Scientist: How does a nanobody hold on to a surface where acidic side chains lie among hydrophobic ones? Covering the greasy parts is favorable, but a carboxylate taken out of water needs a polar partner. That is the problem at this site on the regulatory protein RecX from Pseudoalteromonas.

The target sequence is: MDEALQKKLKNYVLWLLGHQEYSRRELAQKLQQKEATPEFIEALLDWCEEHNFINEQRYIEGFVRRHIAKKHGLKRIQSEAMGKRIDRTLLESVIESFEIDWFELAQDAYLKKYSNSQDDFDHKEKAKRVRYLMYRGFSYEQIDFAMQAQ

The starting nanobody is: QVQLVESGGGLVQAGGSLRLSCAASGSTFSLKAMGWYRQAPGKQRELVAAILPSGRTYYADSVKGRFTISRGNAKNTVYLQMNSLSVEDTAVYYCAARDRDNLQYGHNEESMAYWGQGTQVTVSS

Numbering runs sequentially along each chain, with no antibody scheme.

Colleague: The structures are computed, and every effect on binding is a judgment drawn from a predicted interface, with nothing measured. The site combines helical target residues, including F103, E104, D108 and F145, with a target loop running from E99 to D101. Each trial is compared with the template, the best design so far.

Scientist: What does N108R do in the binder's CDR3?

Colleague: Predicted affinity falls. Binder N108 hydrogen-bonds to the backbone of target S97 and lies against target E99, which its own backbone also bonds. Arginine might seem a natural partner for that glutamate, but the variant cannot be placed reliably, so there are no new contacts to explain the loss.

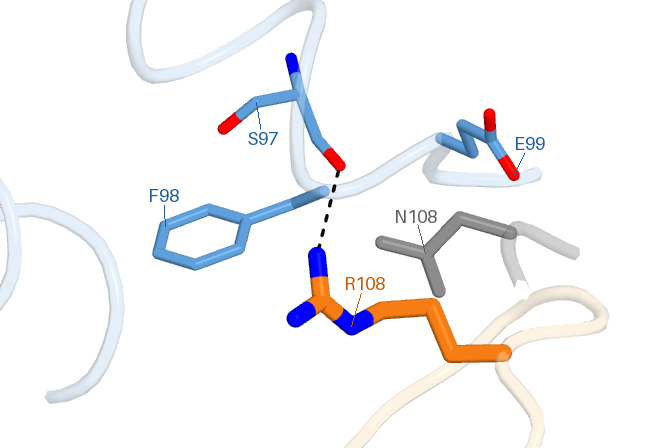
N108R is shown near target S97, F98 and E99, with the old side chain gray, the new one orange and target residues blue. Dashes in these pictures mark polar contacts in a single prediction; the text counts only contacts that most of the models share.

Scientist: What about L52F in CDR2 together with Y105R in CDR3?

Colleague: The pair underperforms in silico. Binder L52 rests on target D101. Binder Y105 nestles among target I68, E104, L105 and D108, hydrogen-bonding to D108 and, backbone to backbone, to D101. The variant's binding mode is uncertain, and neither replacement can be singled out.

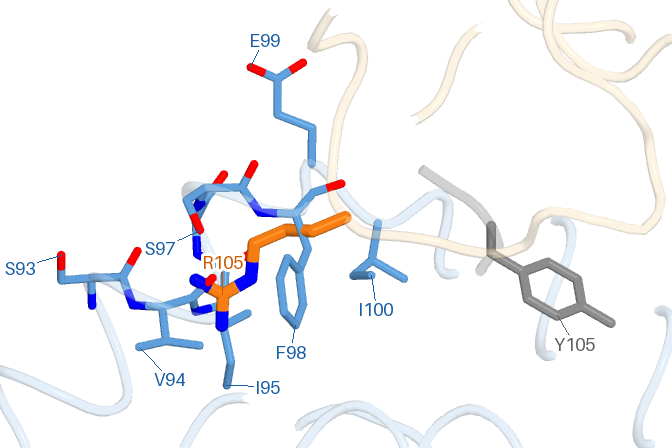
Y105R is shown beside target S93 through I100, with the variant laid onto the earlier design's pose.

Scientist: And K32G in CDR1 with P53I in CDR2?

Colleague: Predicted binding is much stronger, and this becomes the template. Glycine gives up binder K32's salt bridge with target E104. Where binder P53 only grazes target D101 and E104, isoleucine presses against target E104 and F145. Binder R100 now forms a salt bridge with target E104 and a hydrogen bond to target Q107, while binder H107 loses a hydrogen bond to target E99.

Plausibly, isoleucine supplies hydrophobic surface for the phenylalanine ring while removing lysine makes room for the arginine. The replacements come together, though, so this trial cannot divide the credit.

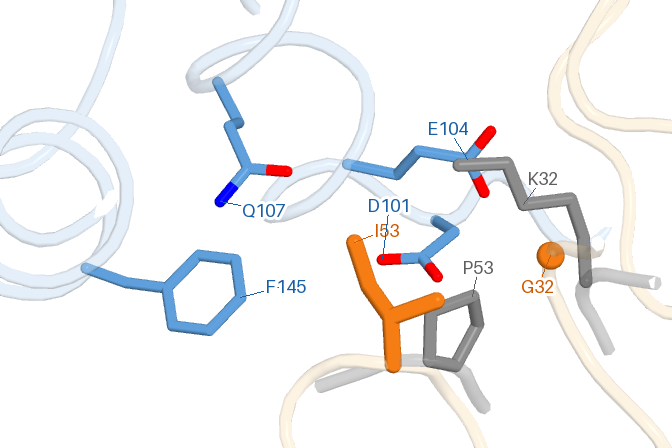
P53I and K32G are shown with target D101, E104, Q107 and F145.

Scientist: With those carried forward, how do A33L in CDR1 and N108S fare?

Colleague: The modelled interaction gets far weaker. Binder A33 just brushes target E104, while binder N108 engages target S97 and E99. No dependable arrangement emerges for the variant. Leucine may crowd its surroundings, or serine may be too short for asparagine's hydrogen bond, but both ideas are conjecture.

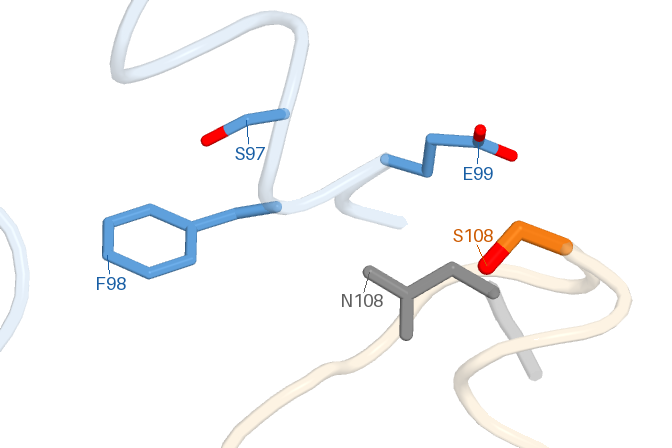
N108S is shown with target S97, F98 and E99.

Scientist: What happens with Y105E and H107Y, both in CDR3?

Colleague: Predicted affinity falls sharply. Glutamate loses the tyrosine's packing and hydrogen bonds, and only skims target R65 and F98. Binder Y107 keeps the backbone pairing with target E99 but lacks histidine's additional bond to that backbone. The salt bridge from binder R100 to target E104 also goes. Binder Q104 picks up contacts with target I100 and D101, apparently too little to compensate.

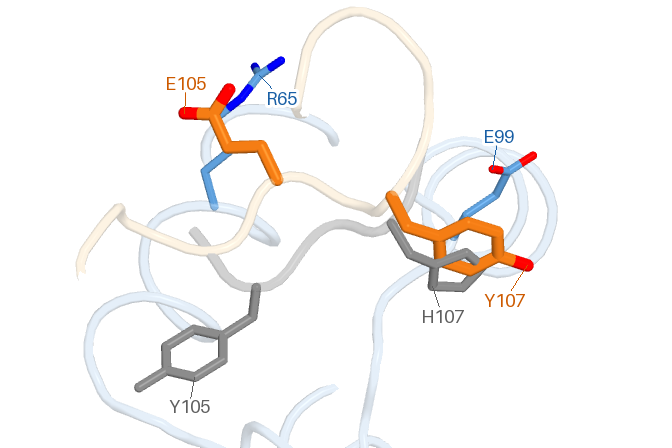
Y105E and H107Y are shown with target R65 and E99, with the old binder laid onto the new pose.

Scientist: How about I53W with N108Y?

Colleague: It underperforms badly in silico, and the binder shifts position. Binder W53 touches target E104 and bonds through its backbone to target D101, but loses isoleucine's contact with target F145. Binder Y108 stays against target E99 without the bond to target S97. Despite some new hydrogen bonds, binder R98 loses its salt bridge to target E104, and binder Y105 its backbone pairing with target D101. Either large ring could be driving the rearrangement.

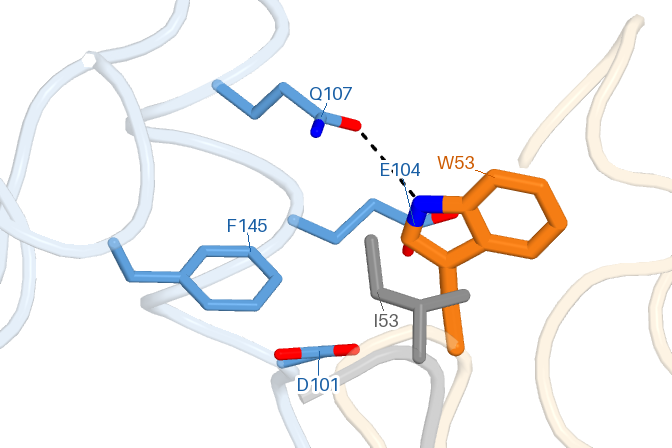
I53W is shown with target D101, E104, Q107 and F145.

Scientist: What do the binder replacements S54I in CDR2 and Q104E in CDR3 give?

Colleague: Much weaker predicted binding. Isoleucine meets target F103 and F145 just as serine does, but binder R56 loses its contact with F103. Binder position 104 stays at the fringe of target R65, I68 and I100. The branched side chain may displace the arginine, or the added negative charge may suit this acidic site poorly; the trial does not separate them.

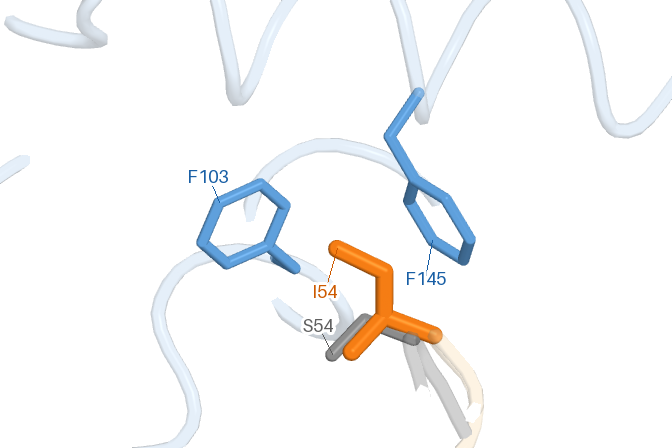
S54I is shown with target F103 and F145.

Scientist: And Y105T alone?

Colleague: Predicted affinity drops steeply. Threonine touches target I100 and hydrogen-bonds to the backbone of target D101, but gives up the tyrosine's spread across target I68, E104, L105 and D108. Binder R100 also loses its salt bridge to target E104. I infer that a hydroxyl on a short side chain cannot substitute for one carried outward on a broad ring.

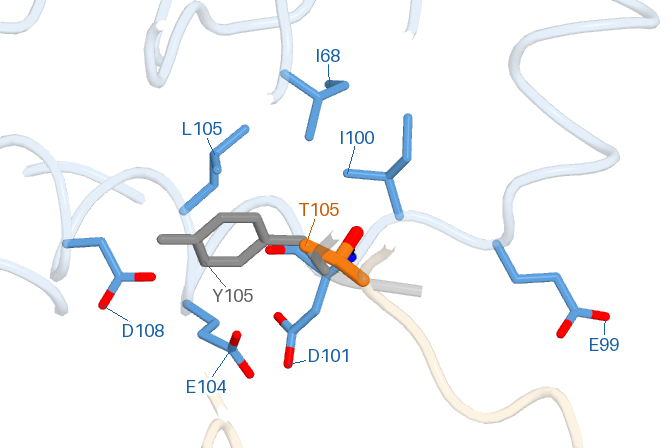
Y105T is shown with target residues including I68, I100, D101, E104, L105 and D108.

Scientist: What does S54M do?

Colleague: The modelled interaction gets weaker. Methionine keeps serine's contacts with target F103 and F145, and binder H107 regains a hydrogen bond to target E99, yet binder R56 again comes away from target F103. A greasy side chain looks suitable beside aromatic rings, but it may take space its neighbor already uses.

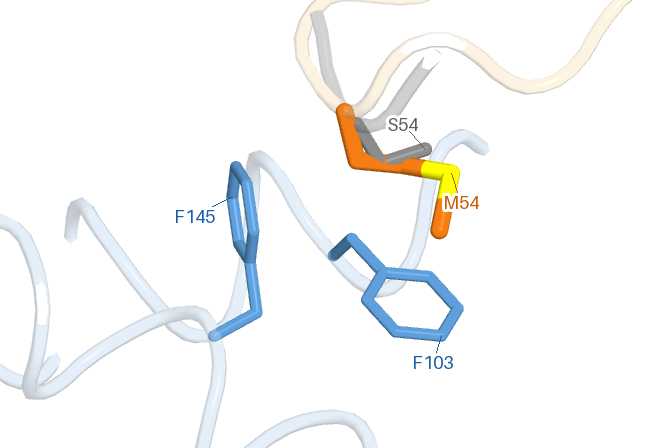
S54M is shown with target F103 and F145.

Scientist: Back in CDR1, what about G32E?

Colleague: Predicted binding is far weaker. Binder G32 sits just within reach of target E104, and the glutamate variant has no trustworthy placement. Repulsion between carboxylates is a reasonable guess, as is crowding where glycine leaves room, but no new contacts are available to check either.

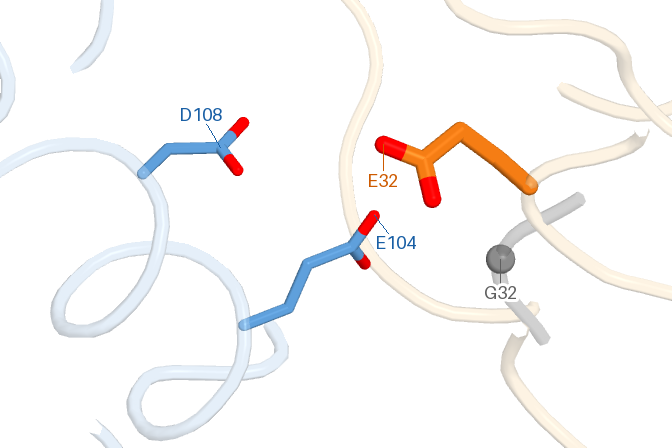
G32E is shown with target E104 and D108.

Scientist: How do Y105M and H107N do together?

Colleague: They underperform the template by a wide margin in silico. Methionine leaves the tyrosine's seat and scarcely reaches target R65. Binder N107 still bonds to the backbone of target E99, but its own backbone now pairs with target F98. Binder L103 moves against target E104 and L105, while binder S54 loses target F145. The loop seems to settle differently, and either replacement could be responsible.

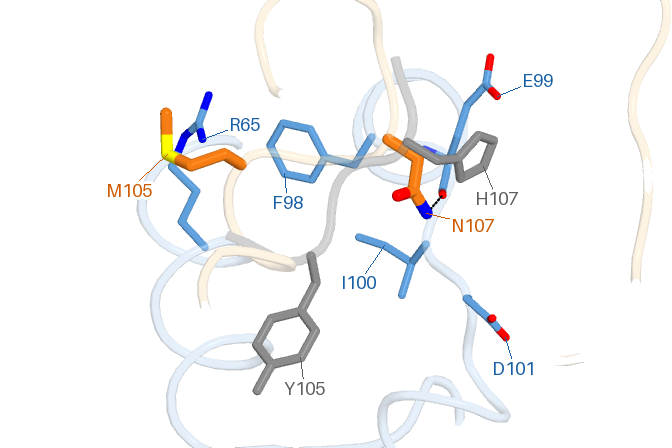
Y105M and H107N are shown with target R65 and F98 through D101, with the old binder laid onto the new pose.

Scientist: What about G106R in CDR3?

Colleague: Predicted affinity rises, and G106R joins K32G and P53I in the template. Glycine makes only glancing contact with target F98, E99 and I100. Arginine lies along target F98 and hydrogen-bonds to the backbones of target S97 and F98. Backbone carbonyls near the end of a helix are good acceptors for its guanidinium group, and these contacts seem to outweigh having the like charge of target R65 nearby.

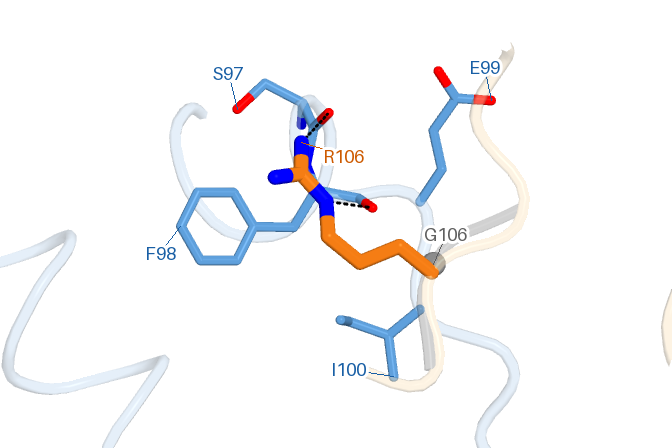
G106R is shown with target S97, F98, E99 and I100.

Scientist: On that template, what does S54Y do?

Colleague: The modelled interaction becomes much weaker. Tyrosine contacts the same target rings as serine, F103 and F145, with no new partner. Binder R56 loses target F103, and binder H107 trades its contact with target D101 for a hydrogen bond to target E99. Isoleucine, methionine and tyrosine all coincide with that R56 loss, suggesting that binder position 54 has little room to spare.

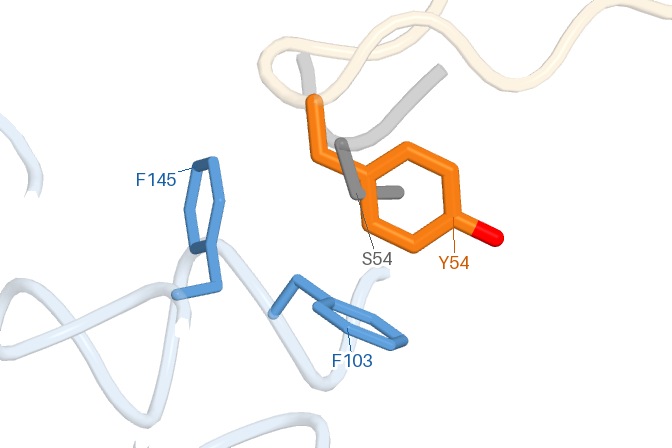
S54Y is shown with target F103 and F145.

Scientist: And R106Y?

Colleague: Predicted affinity falls a long way. Tyrosine sits against target F98 and I100 and removes the positive charge near target R65, but the hydrogen bonds to the target backbone at S97 and F98 disappear. That suggests arginine's value lies largely in donating those bonds, which ring contact does not replace.

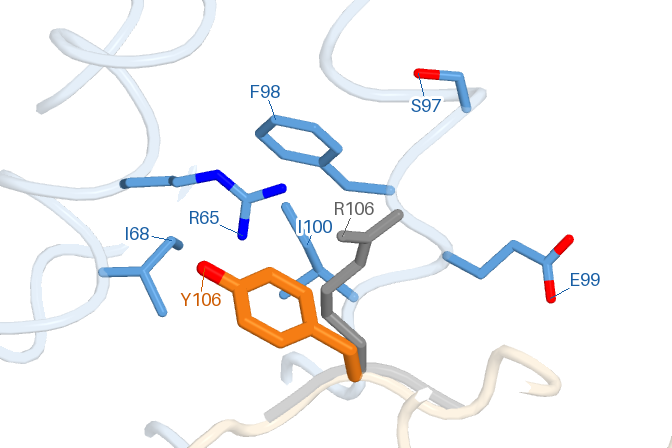
R106Y is shown with target R65, I68 and S97 through I100.

Scientist: What happens with H107K?

Colleague: It strongly underperforms in silico. Binder H107 hydrogen-bonds with the backbone of target E99 and leans on target E99 and D101. Lysine would complement those acids in charge, yet the prediction settles on no reliable complex. The compact imidazole ring may fit in a way a flexible amine cannot, though that remains an inference.

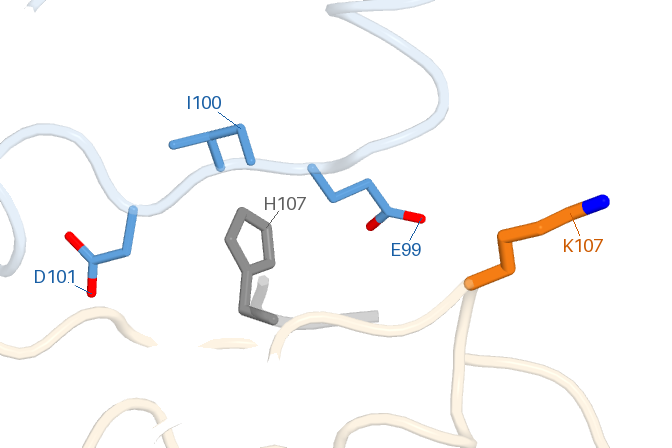
H107K is shown with target E99, I100 and D101, with the variant laid onto the earlier design's pose.

Scientist: What about Y105E by itself?

Colleague: Predicted binding is much weaker. Glutamate finds a salt bridge with target R65, but the tyrosine's contacts vanish and the binder moves. Although CDR2 gains backbone hydrogen bonds to target D101, binder S54, R56 and R100 lose their respective interactions with target F145, F103 and E104. An attractive new ion pair can evidently come at a cost across the interface.

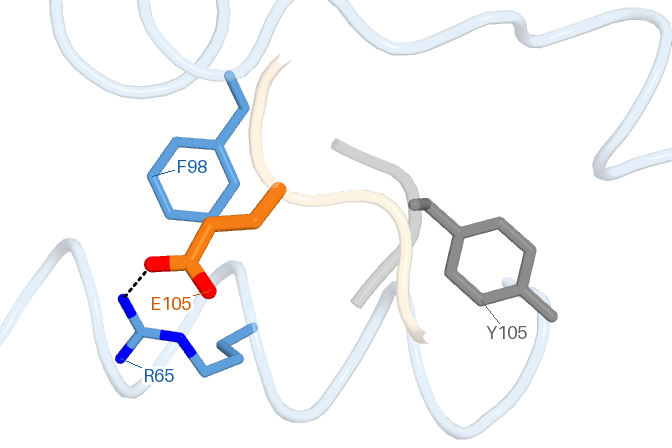
Y105E is shown with target R65 and F98, with the old binder laid onto the new pose.

Scientist: How does R106N compare with the template?

Colleague: The modelled interaction weakens greatly. Asparagine, like glycine, only brushes target F98, E99 and I100, and arginine's bonds to the target backbone are gone. Binder H107 also slips off target D101, and binder N108 off target E99. Asparagine can donate hydrogen bonds, so what it lacks here is probably reach.

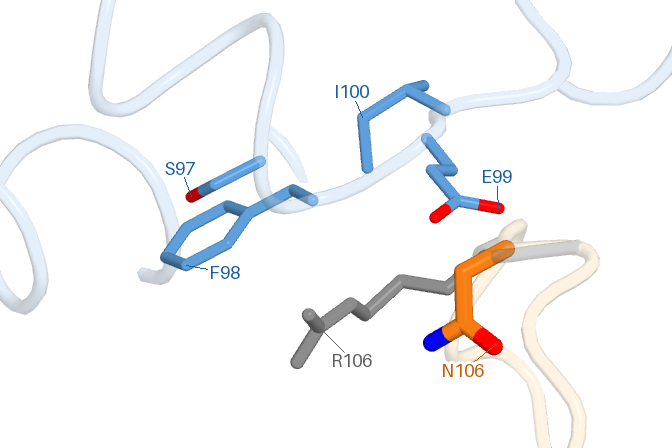
R106N is shown with target S97, F98, E99 and I100.

Scientist: And I53T?

Colleague: Predicted affinity falls. Isoleucine fits closely against target E104 and F145, whereas threonine hardly meets them or target D101. Both side chains are beta-branched, so the difference probably lies in isoleucine's greater length and nonpolar surface. This supports a contribution from binder I53 itself.

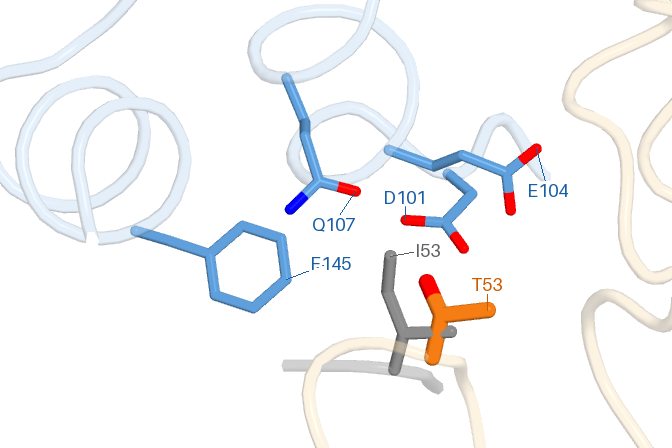
I53T is shown with target D101, E104, Q107 and F145.

Scientist: Which design ranks highest overall?

Colleague: The one carrying K32G, P53I and G106R, whose predicted binding is far stronger than that of the start.

Its sequence is: QVQLVESGGGLVQAGGSLRLSCAASGSTFSLGAMGWYRQAPGKQRELVAAILISGRTYYADSVKGRFTISRGNAKNTVYLQMNSLSVEDTAVYYCAARDRDNLQYRHNEESMAYWGQGTQVTVSS

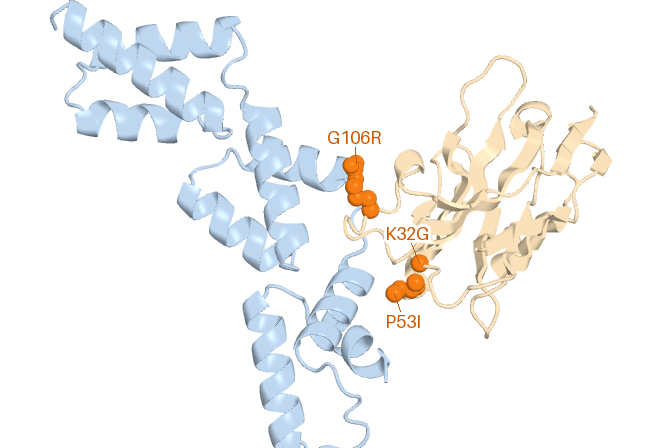
The whole final complex is shown with the target pale blue, the binder pale orange and side chains that differ from the start as orange spheres.

Scientist: So what does this target want from a binder?

Colleague: The predictions favor a CDR3 that follows the target's backbone from S97 to D101. At binder position 105 they favor tyrosine, whose ring spans target I68, E104 and L105 and which hydrogen-bonds to target D108. At 106 they favor a long donor, arginine, that reaches the target backbone at S97 and F98. Histidine at 107 and asparagine at 108, both beside target E99, do better in silico than the variants that replace them.

In CDR2, they favor a medium-sized hydrophobic residue at 53 against target F145, and a small one at 54 that leaves binder R56 against target F103. In the best model, arginines pair with the acids: binder R56 with target E141, binder R98 with target E104, and binder R100 with target E104 and D108. Glycine at binder 32 is compatible with that arrangement, though its benefit over lysine is never isolated.

They disfavor bulk at binder 54, glutamate at 32 or 105, and giving up the tyrosine at 105 or the arginine at 106. They also disfavor adding positive charge merely because the site is acidic, as H107K and N108R show. Charge appears to help where the side chain also has the length and shape to meet a specific partner.